# Tuning a minibinder against a bacterial ASCH domain-containing protein

This site on a bacterial ASCH domain-containing protein posed a mixed chemical problem. A strand rich in aromatic residues lay among polar loops and acidic side chains, so a binder had to cover nonpolar surface while replacing the hydrogen bonds that polar groups give up when they leave water.

Target sequence: MTAYWKEFQENNIEYKNTIQPQSFYFCDNKKDADECADLVVKKIKQATSPSVWWFEKNKEELPKVGDIAIVTDWNGNPKAIIRTTKVEIVKYKDITSEYAQLEGEGDKTLEYWKKVHWDYYTEEMNKFGEKPNEEMKIVCEYFETIW

Starting minibinder, 94 residues: RHMVLAHNLENIMSRIENVFDQMLGPGYEKYYNKFYDMMKKRFGGDELSKEDFEEILDLLLKYLDEVHKKNGDFTEEKLEKVKEVFRKVFKRYM

Modelled complex:
């Protein structure tokens, strides 16, 4: 991890004084985490979609343009560095097929996007006795793979 | 889908090592290594709680005071700057 960040800094001098950012993987299982990391490396996955509800429950600040993160596989091996390029709050019912394409998961259709995200929000919200709805606010977090 | 922040000892220790290296320099690697050994003995679980991260930060800030008193070749202003960076680093884990 530290060696990976140093290699990036050596090739990207604007980050030479930036402290090593947080690392994370996608999803909740090895298969999906490794697949999502590969999609990020290939620049196919260019967005992620947490709910505003999640940030509120966890008392976390929304992402900001310019935020840096290290993407890992399931085992914690660094795969890519991403930079947040845009943050939009959009109602679930207003998510577009263009956005689903940018998030790049599955067949990249809006139908696929809505199914997997509804199931995901349902699972996380049910732990608190709550349910998703079409009016709920989604954080559309856009990013680019920079390494 | 959703990004999952890795909440384990090795993840946070990697970031602590980077701060020691970038802000204090190579002469402080031995102090990082000692702190790492202390944390590994104390926090052996696969996943750390928010309370565990709070405790690690508290221990780290106290340890930096000890390192500064013993070695003293960086200023009190630098010490406070390093502490503030660590508070920022830990914020999302807590």
């Amino acid at each position: 991890m530290t060696a990976y960040w140093k290699e990036f800094q050596e090739n990207n001098i604007e980050y030479k004084n930036t402290i090593q950012p947080q690392s994370f993987y996608f999803c909740d299982n090895k298969k999906d985490a490794d697949e999502c990391a590969d999609l990020v490396v290939k620049k196919i996955k260019q967005a992620t979609s947490p709910s505003v509800w999640w940030f509120e429950k966890n008392k976390e600040e929304l992402p900001k343009v310019g935020d840096i993160a290290i993407v890992t596989d399931w085992n914690g091996n660094p795969k890519a560095i991403i930079r947040t390029t845009k943050v939009e709050i959009v109602k679930y019912k207003d998510i577009t097929s263009e956005y689903a394409q940018l998030e790049g998961e599955g067949d990249k259709t809006l139908e696929y996007w809505k199914k997997v995200h509804w199931d995901y929000y349902t699972e996380e919200m049910n732990k608190f006795g709550e349910k998703p709805n079409e009016e709920m606010k989604i954080v559309c977090e856009y990013f680019e793979t920079i390494w | 889908r959703h990004m999952v922040l890795a909440h384990n000892l090795e993840n946070i220790m990697s970031r602590i090592e980077n701060v020691f290296d970038q802000m204090l320099g190579p002469g402080y690697e031995k102090y990082y290594n000692k702190f790492y050994d202390m944390m590994k003995k104390r926090f052996g679980g696969d996943e750390l709680s928010k309370e565990d991260f709070e405790e690690i930060l508290d221990l780290l800030l106290k340890y930096l005071d000890e390192v500064h008193k013993k070695n003293g070749d960086f200023t009190e202003e630098k010490l406070e700057k390093v502490k503030e960076v660590f508070r920022k680093v830990f914020k999302r884990y807590m």

Every structure and binding outcome described here was computed rather than measured. Each trial mutated the running best, initially the starting design, and was judged against it.

## Trial 1: R92→S

R92→S, applied to this binder, yielded a predicted affinity about equal to that of the running best. In the binder's fourth helix, R92 had formed a salt bridge with target E60 and a hydrogen bond with target Q22. Serine kept only the hydrogen bond, which suggested that the salt bridge contributed little, as is common for charge pairs near water. The mutation was not kept.

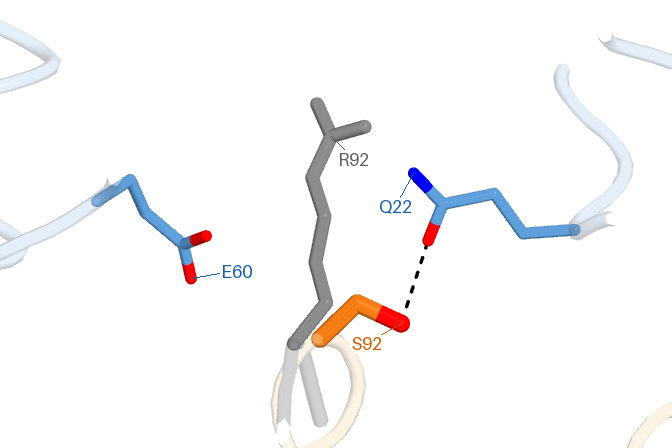
R92→S beside target Q22 and E60, with the old side chain in gray, the new one in orange and target residues in blue. These views use one predicted model apiece and draw its polar contacts as dashes; the discussion ignores those that don't recur across predictions.

## Trial 2: V4→K

With V4→K, the binder was predicted to grip the target about the same. Position 4 lay in the binder's short strand, paired backbone to backbone with target Y25. Lysine preserved that pairing and still lay against Y25, perhaps because its hydrocarbon stem could stand in for valine. The running best retained V4.

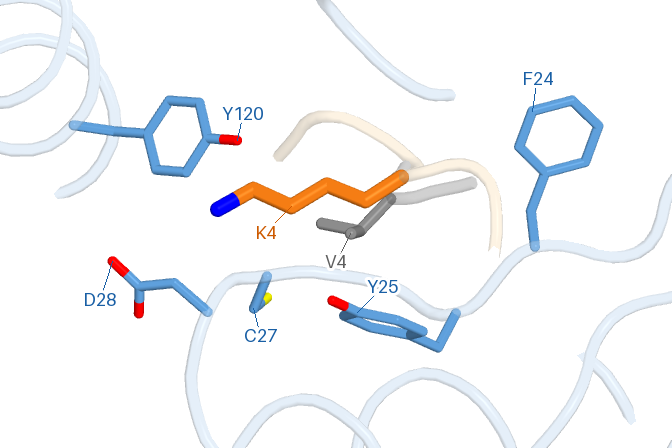
V4→K with target F24, Y25, C27, D28 and Y120.

## Trial 3: R1→Q/N18→Y

All told, the R1→Q/N18→Y variant was predicted to bind far more weakly. At the binder's N-terminus, R1 had formed salt bridges with target D32 and E105, while N18, in the first helix, had hydrogen-bonded to the backbone of target Q20. The variant could not be placed reliably on the target, so there were no new contacts to interpret and neither mutation could be singled out. Both were dropped.

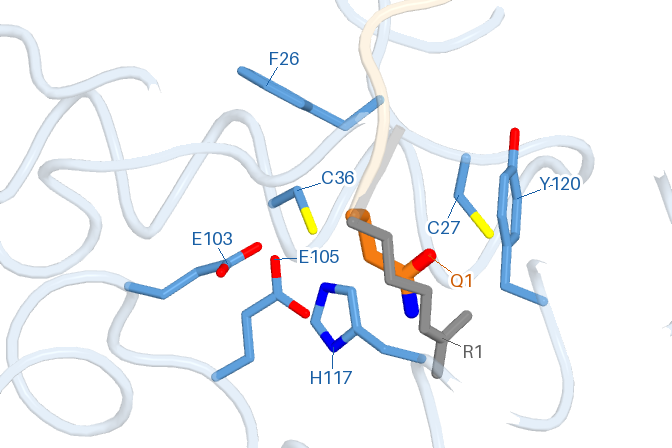
R1→Q with target residues including F26, C27, E103 and E105.

## Trial 4: R1→M

In the modelled complex, R1→M was a roughly affinity-neutral change. Methionine gave up the salt bridges but nestled against target F26, C27, C36 and V116, and its backbone still hydrogen-bonded to target T48, E103 and E105. A positively charged side chain therefore seemed dispensable, either because the new packing compensated or because the backbone did much of the anchoring. The running best was unchanged.

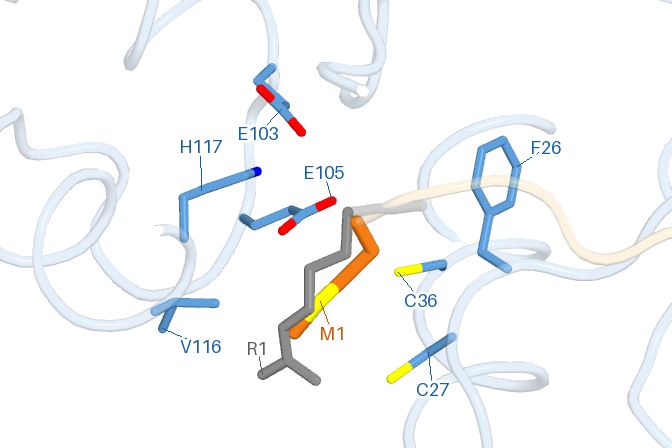
R1→M with target residues including F26, C36, E105 and V116.

## Trial 5: M3→W/S14→N

In this binder, M3→W/S14→N reduced predicted binding. Strand residue M3 had rested against target F24, F26 and T48, whereas tryptophan touched F24 and W54. In the first helix, position 14 traded its contacts with target M1 and Q20 for a hydrogen bond to target S23. The binder shifted, and its V4 lost the backbone pairing with target Y25. The bulky indole might have displaced the strand, but this trial could not separate the mutations, and neither was kept.

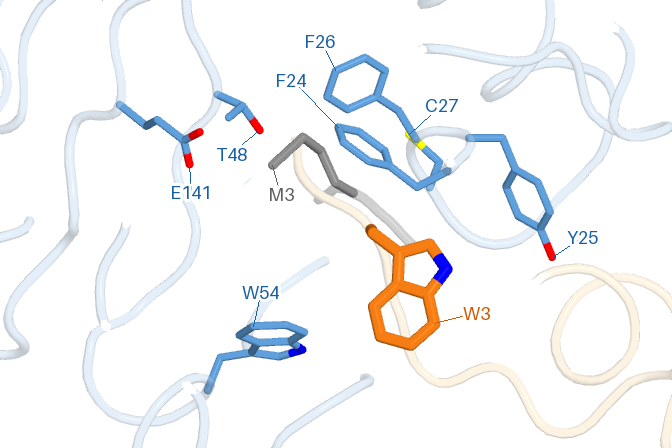
M3→W with target residues including F24, F26, T48 and W54.

## Trial 6: S14→N

Grafting S14→N alone onto the running best loosened its predicted grip. Serine had touched target M1 and hydrogen-bonded to target Q20, and the asparagine variant gave no trustworthy placement for comparison. The larger amide may have fitted poorly where a hydroxyl had sat. Because this mutation was unfavorable by itself, the previous loss could not simply be blamed on tryptophan. S14 stayed.

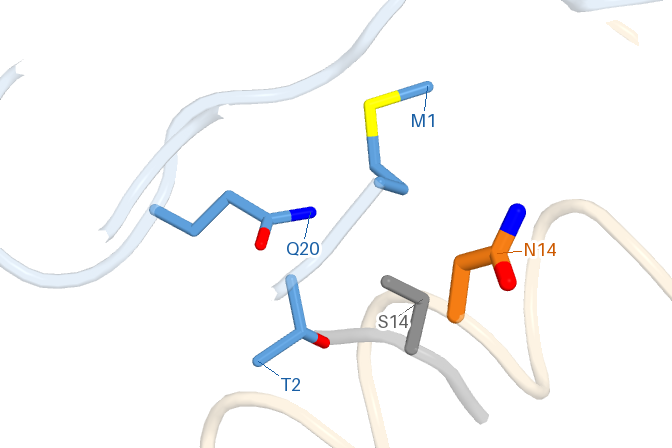
S14→N beside target M1, T2 and Q20.

## Trial 7: M3→K/K30→E

M3→K/K30→E yielded a binder predicted to be tighter. Lysine at position 3 preserved methionine's contacts with target F24, F26 and T48 and added a salt bridge to target E141. Lysine suits such a spot because its methylene chain can lie along aromatic rings while its charged tip reaches a carboxylate.

Position 30, in the binder's second helix, had no persistent target contact before or after. K3 was thus the more plausible contributor, although no variant isolated it. Both mutations entered the running best.

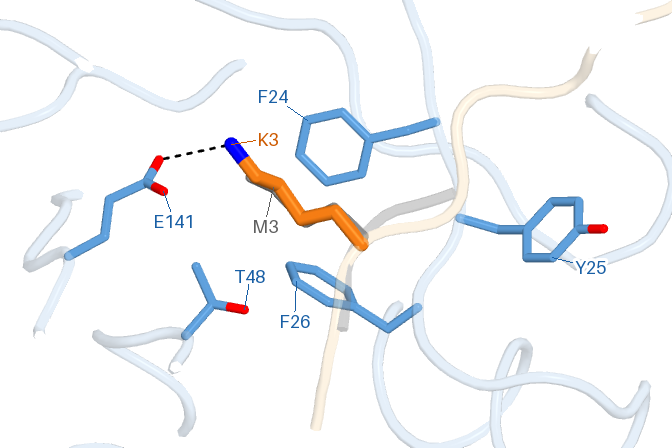
M3→K with target F24, Y25, F26, T48 and E141.

## Trial 8: N18→S

With N18→S, the binder was predicted to grip the target better. Serine, like asparagine, lay against target Q20 and hydrogen-bonded to its backbone, while nearby binder R15 gained a hydrogen bond to target Q22. The shorter side chain may have let the helix settle more comfortably against this loop, but the contacts at position 18 did not themselves explain the gain. S18 was carried forward.

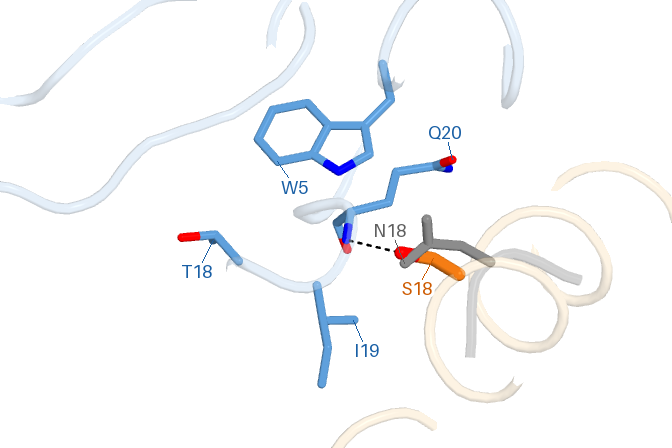
N18→S with target W5, T18, I19 and Q20.

## Trial 9: V4→A

Overall, the V4→A variant was computed to bind more weakly. Alanine retained both the backbone pairing and the packing with target Y25, so no lost contact accounted for the result. Valine offers more nonpolar surface, and its branched side chain favors strand geometry, either of which could have mattered. V4 was retained.

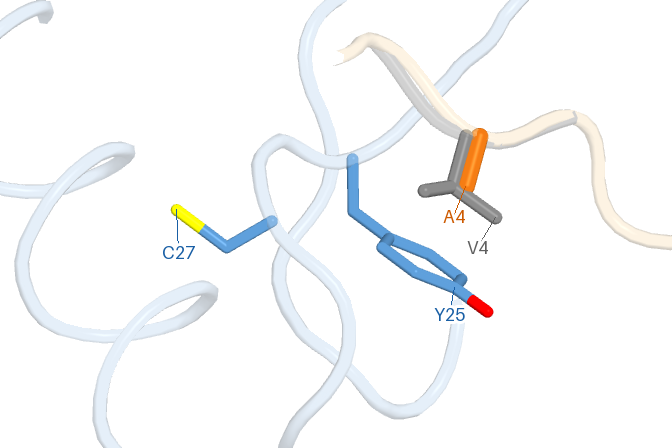
V4→A beside target Y25 and C27.

## Trial 10: V4→E

For the modelled complex, V4→E was an affinity-reducing change. Glutamate kept the contacts with target Y25 and added a hydrogen bond to target Y120. Among other rearrangements, binder H2 stopped packing against target C27, and binder R15 lost its hydrogen bond to target Q22.

Since lysine had been tolerated here in the starting design, length alone seemed an unlikely cause. A carboxylate may have been costly to strip of water, or unwelcome near an already acidic surface. The mutation was discarded.

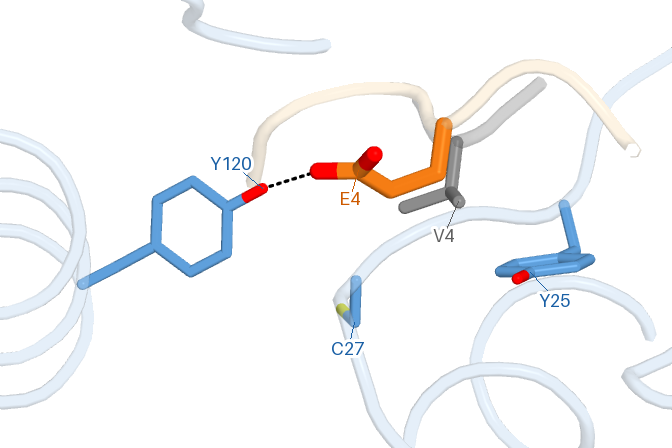
V4→E with target Y25, C27 and Y120.

## Trial 11: L5→T/Q22→D/Y93→Q

In this binder, L5→T/Q22→D/Y93→Q sharply reduced predicted binding. Target Q22 had been held by packing from L5 in the binder's strand and a hydrogen bond from Y93 in its fourth helix. The binder's own Q22, in the first helix, had rested on target I19.

All three replacements merely grazed the target, and binder S18 lost its hydrogen bond to the backbone of target Q20. Smaller polar side chains apparently left this region poorly covered, though the share of each mutation was unknown. None was kept.

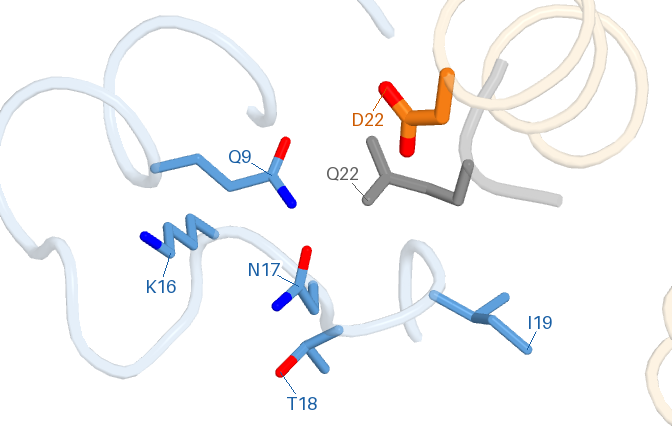
Binder Q22→D with target Q9, K16, N17, T18 and I19.

## Trial 12: R1→S

Grafting R1→S onto the running best improved its predicted grip. Serine surrendered arginine's salt bridges but kept the backbone hydrogen bonds, and its hydroxyl came within hydrogen-bonding reach of target K45, T48, E103 and E105. It also touched target F26 and gained backbone hydrogen bonds with target S49 and H117.

Methionine had only matched arginine, so removing the charge was probably not the explanation. More likely, a small polar residue let the N-terminus seat closely among these polar groups. S1 joined the running best.

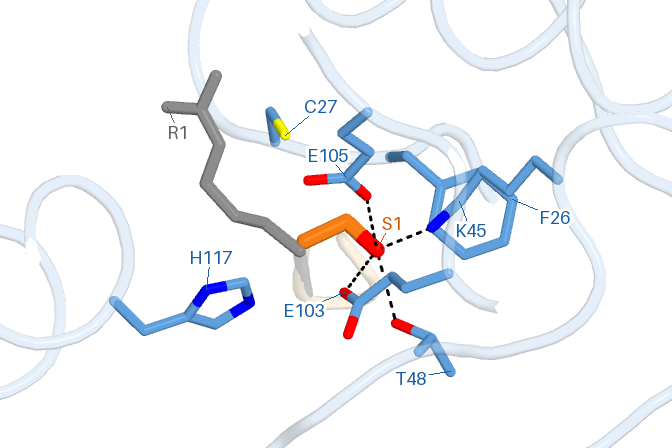
R1→S with target residues including K45, T48, E103, E105 and H117.

## Trial 13: H7→L/E17→Y/D21→E

H7→L/E17→Y/D21→E, applied together, yielded a tighter binder in the predictions. In the first helix, Y17 still lay against target T2 but lacked glutamate's hydrogen bond to it, while E21 kept aspartate's salt bridge to target K6 and added packing against it. Loop position 7 made no lasting target contact in either form, yet its neighbor A6 gained backbone pairing with target S23.

That extension of the strand pairing may have helped, but it could not be assigned to any one mutation. All three were carried forward.

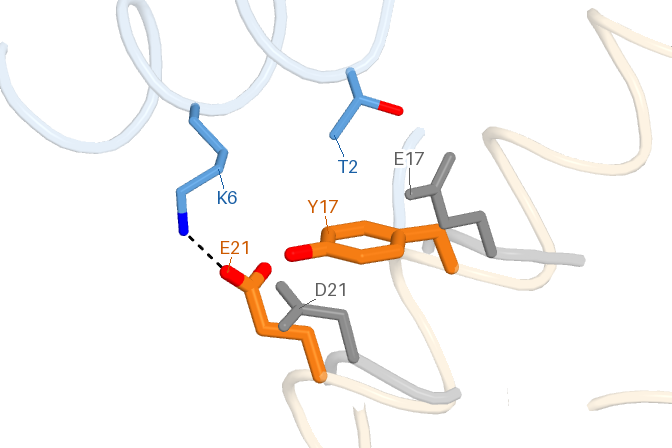
D21→E and E17→Y beside target T2 and K6.

## Trial 14: E21→D

With the reversion E21→D, the binder was predicted to grip about the same. Aspartate lost the packing against target K6 but maintained the salt bridge. The extra methylene thus seemed to matter little, which pointed to H7→L, E17→Y or both as the source of the preceding gain. E21 remained in the running best.

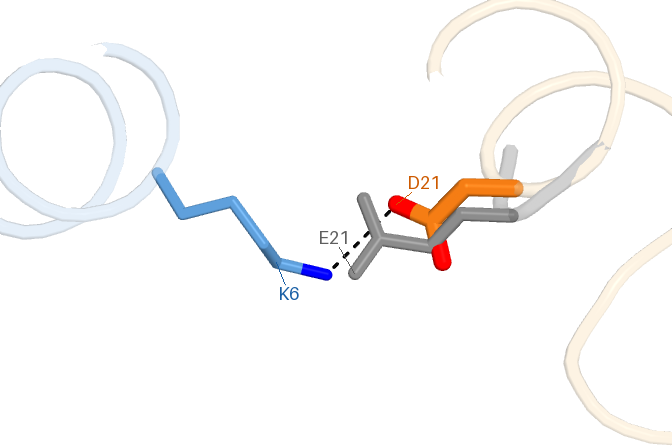
E21→D beside target K6.

## Trial 15: R92→Q

On balance, the R92→Q variant was expected to bind much as the running best did. Glutamine hydrogen-bonded to target Q22 and lay against it, but gave up the salt bridge to target E60. This echoed the serine result and strengthened the inference that the charge pair was optional. R92 stayed.

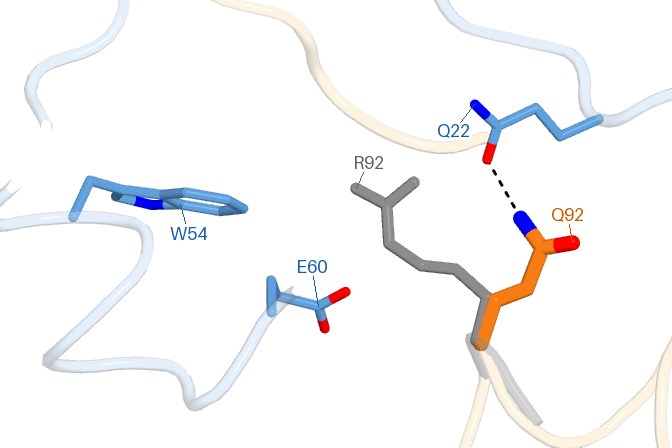
R92→Q with target Q22, W54 and E60.

## Trial 16: V4→W/E21→S

In the computed complex, V4→W/E21→S was a strongly affinity-reducing change. Tryptophan preserved the pairing with target Y25 and spread onto target C27 and D28, while serine at position 21 lost hold of target K6. Elsewhere, binder H2 lost contact with target D28, and the side chain of binder S1 lost its hydrogen bonds to target T48 and E103.

The large ring may have disturbed the N-terminal anchor, the missing salt bridge may have been costly, or both. Neither mutation was tested alone, and neither was kept.

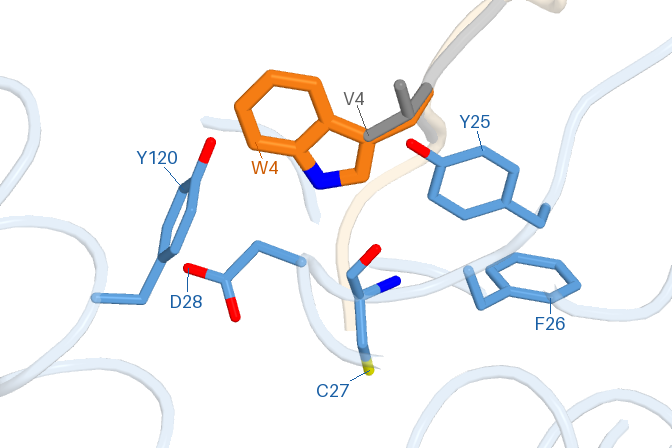
V4→W with target Y25, F26, C27, D28 and Y120.

## Trial 17: R15→H

In this binder, R15→H lowered predicted binding. From the first helix, arginine had stretched along target Q20, P21 and Q22. Histidine kept the hydrogen bond to the backbone of target Q20 but packed only against target Q22, and binder A6 lost its packing with target S23. New hydrogen bonds from binder S14 to target T2 apparently did not compensate, suggesting that arginine's reach was useful. R15 was retained.

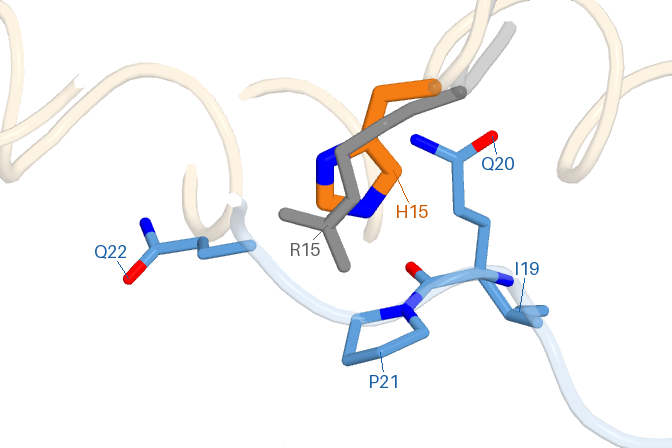
R15→H with target I19, Q20, P21 and Q22.

## The overall best design

The best design emerged from trial 13 and carried R1→S/M3→K/H7→L/E17→Y/N18→S/D21→E/K30→E. It was predicted to bind far better than the starting design, and its interface was modelled with confidence.

Final sequence: SHKVLALNLENIMSRIYSVFEQMLGPGYEEYYNKFYDMMKKRFGGDELSKEDFEEILDLLLKYLDEVHKKNGDFTEEKLEKVKEVFRKVFKRYM

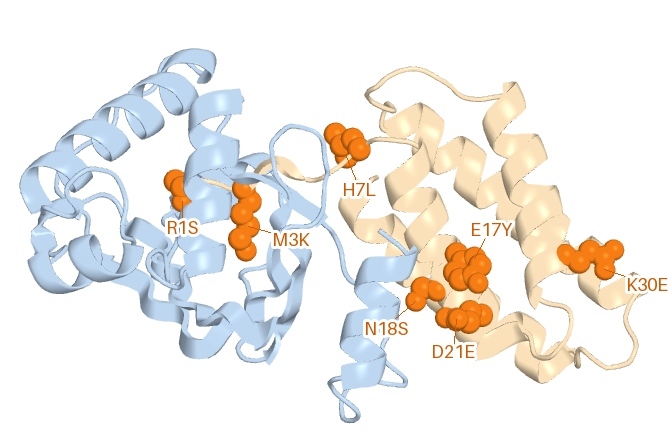
The whole final complex, with the target in pale blue, the binder in pale orange and side chains that differ from the start as orange spheres.

## What this target wants from a binder

The predictions favored an N-terminal segment whose backbone paired with target C27, Y25 and S23 through binder positions 2, 4 and 6. Position 1 did best with a small hydroxyl side chain among target K45, T48, E103 and E105. Lysine at position 3 appeared to suit both the target's aromatic rings and its E141, although it arrived with a second mutation. At position 4, valine served well and lysine was tolerated.

Along the binder's first helix, the predictions favored small serines at positions 14 and 18 beside target Q20, and a long arginine at position 15 across the same loop. The best design also covered target I19 with its V19 and Q22, and either acidic residue at position 21 could meet target K6. Position 92 accepted each polar side chain tried, all of which hydrogen-bonded to target Q22.

The predictions argued against alanine or glutamate at binder position 4, asparagine at 14 and histidine at 15. Tryptophan in the strand, R1→Q/N18→Y, loss of the acid at 21, and smaller polar residues at 5, 22 and 93 were suspect too, but only from combined mutations. Added contacts did not reliably raise predicted affinity, and the favored designs kept both the strand pairing and the N-terminal hydrogen bonds intact.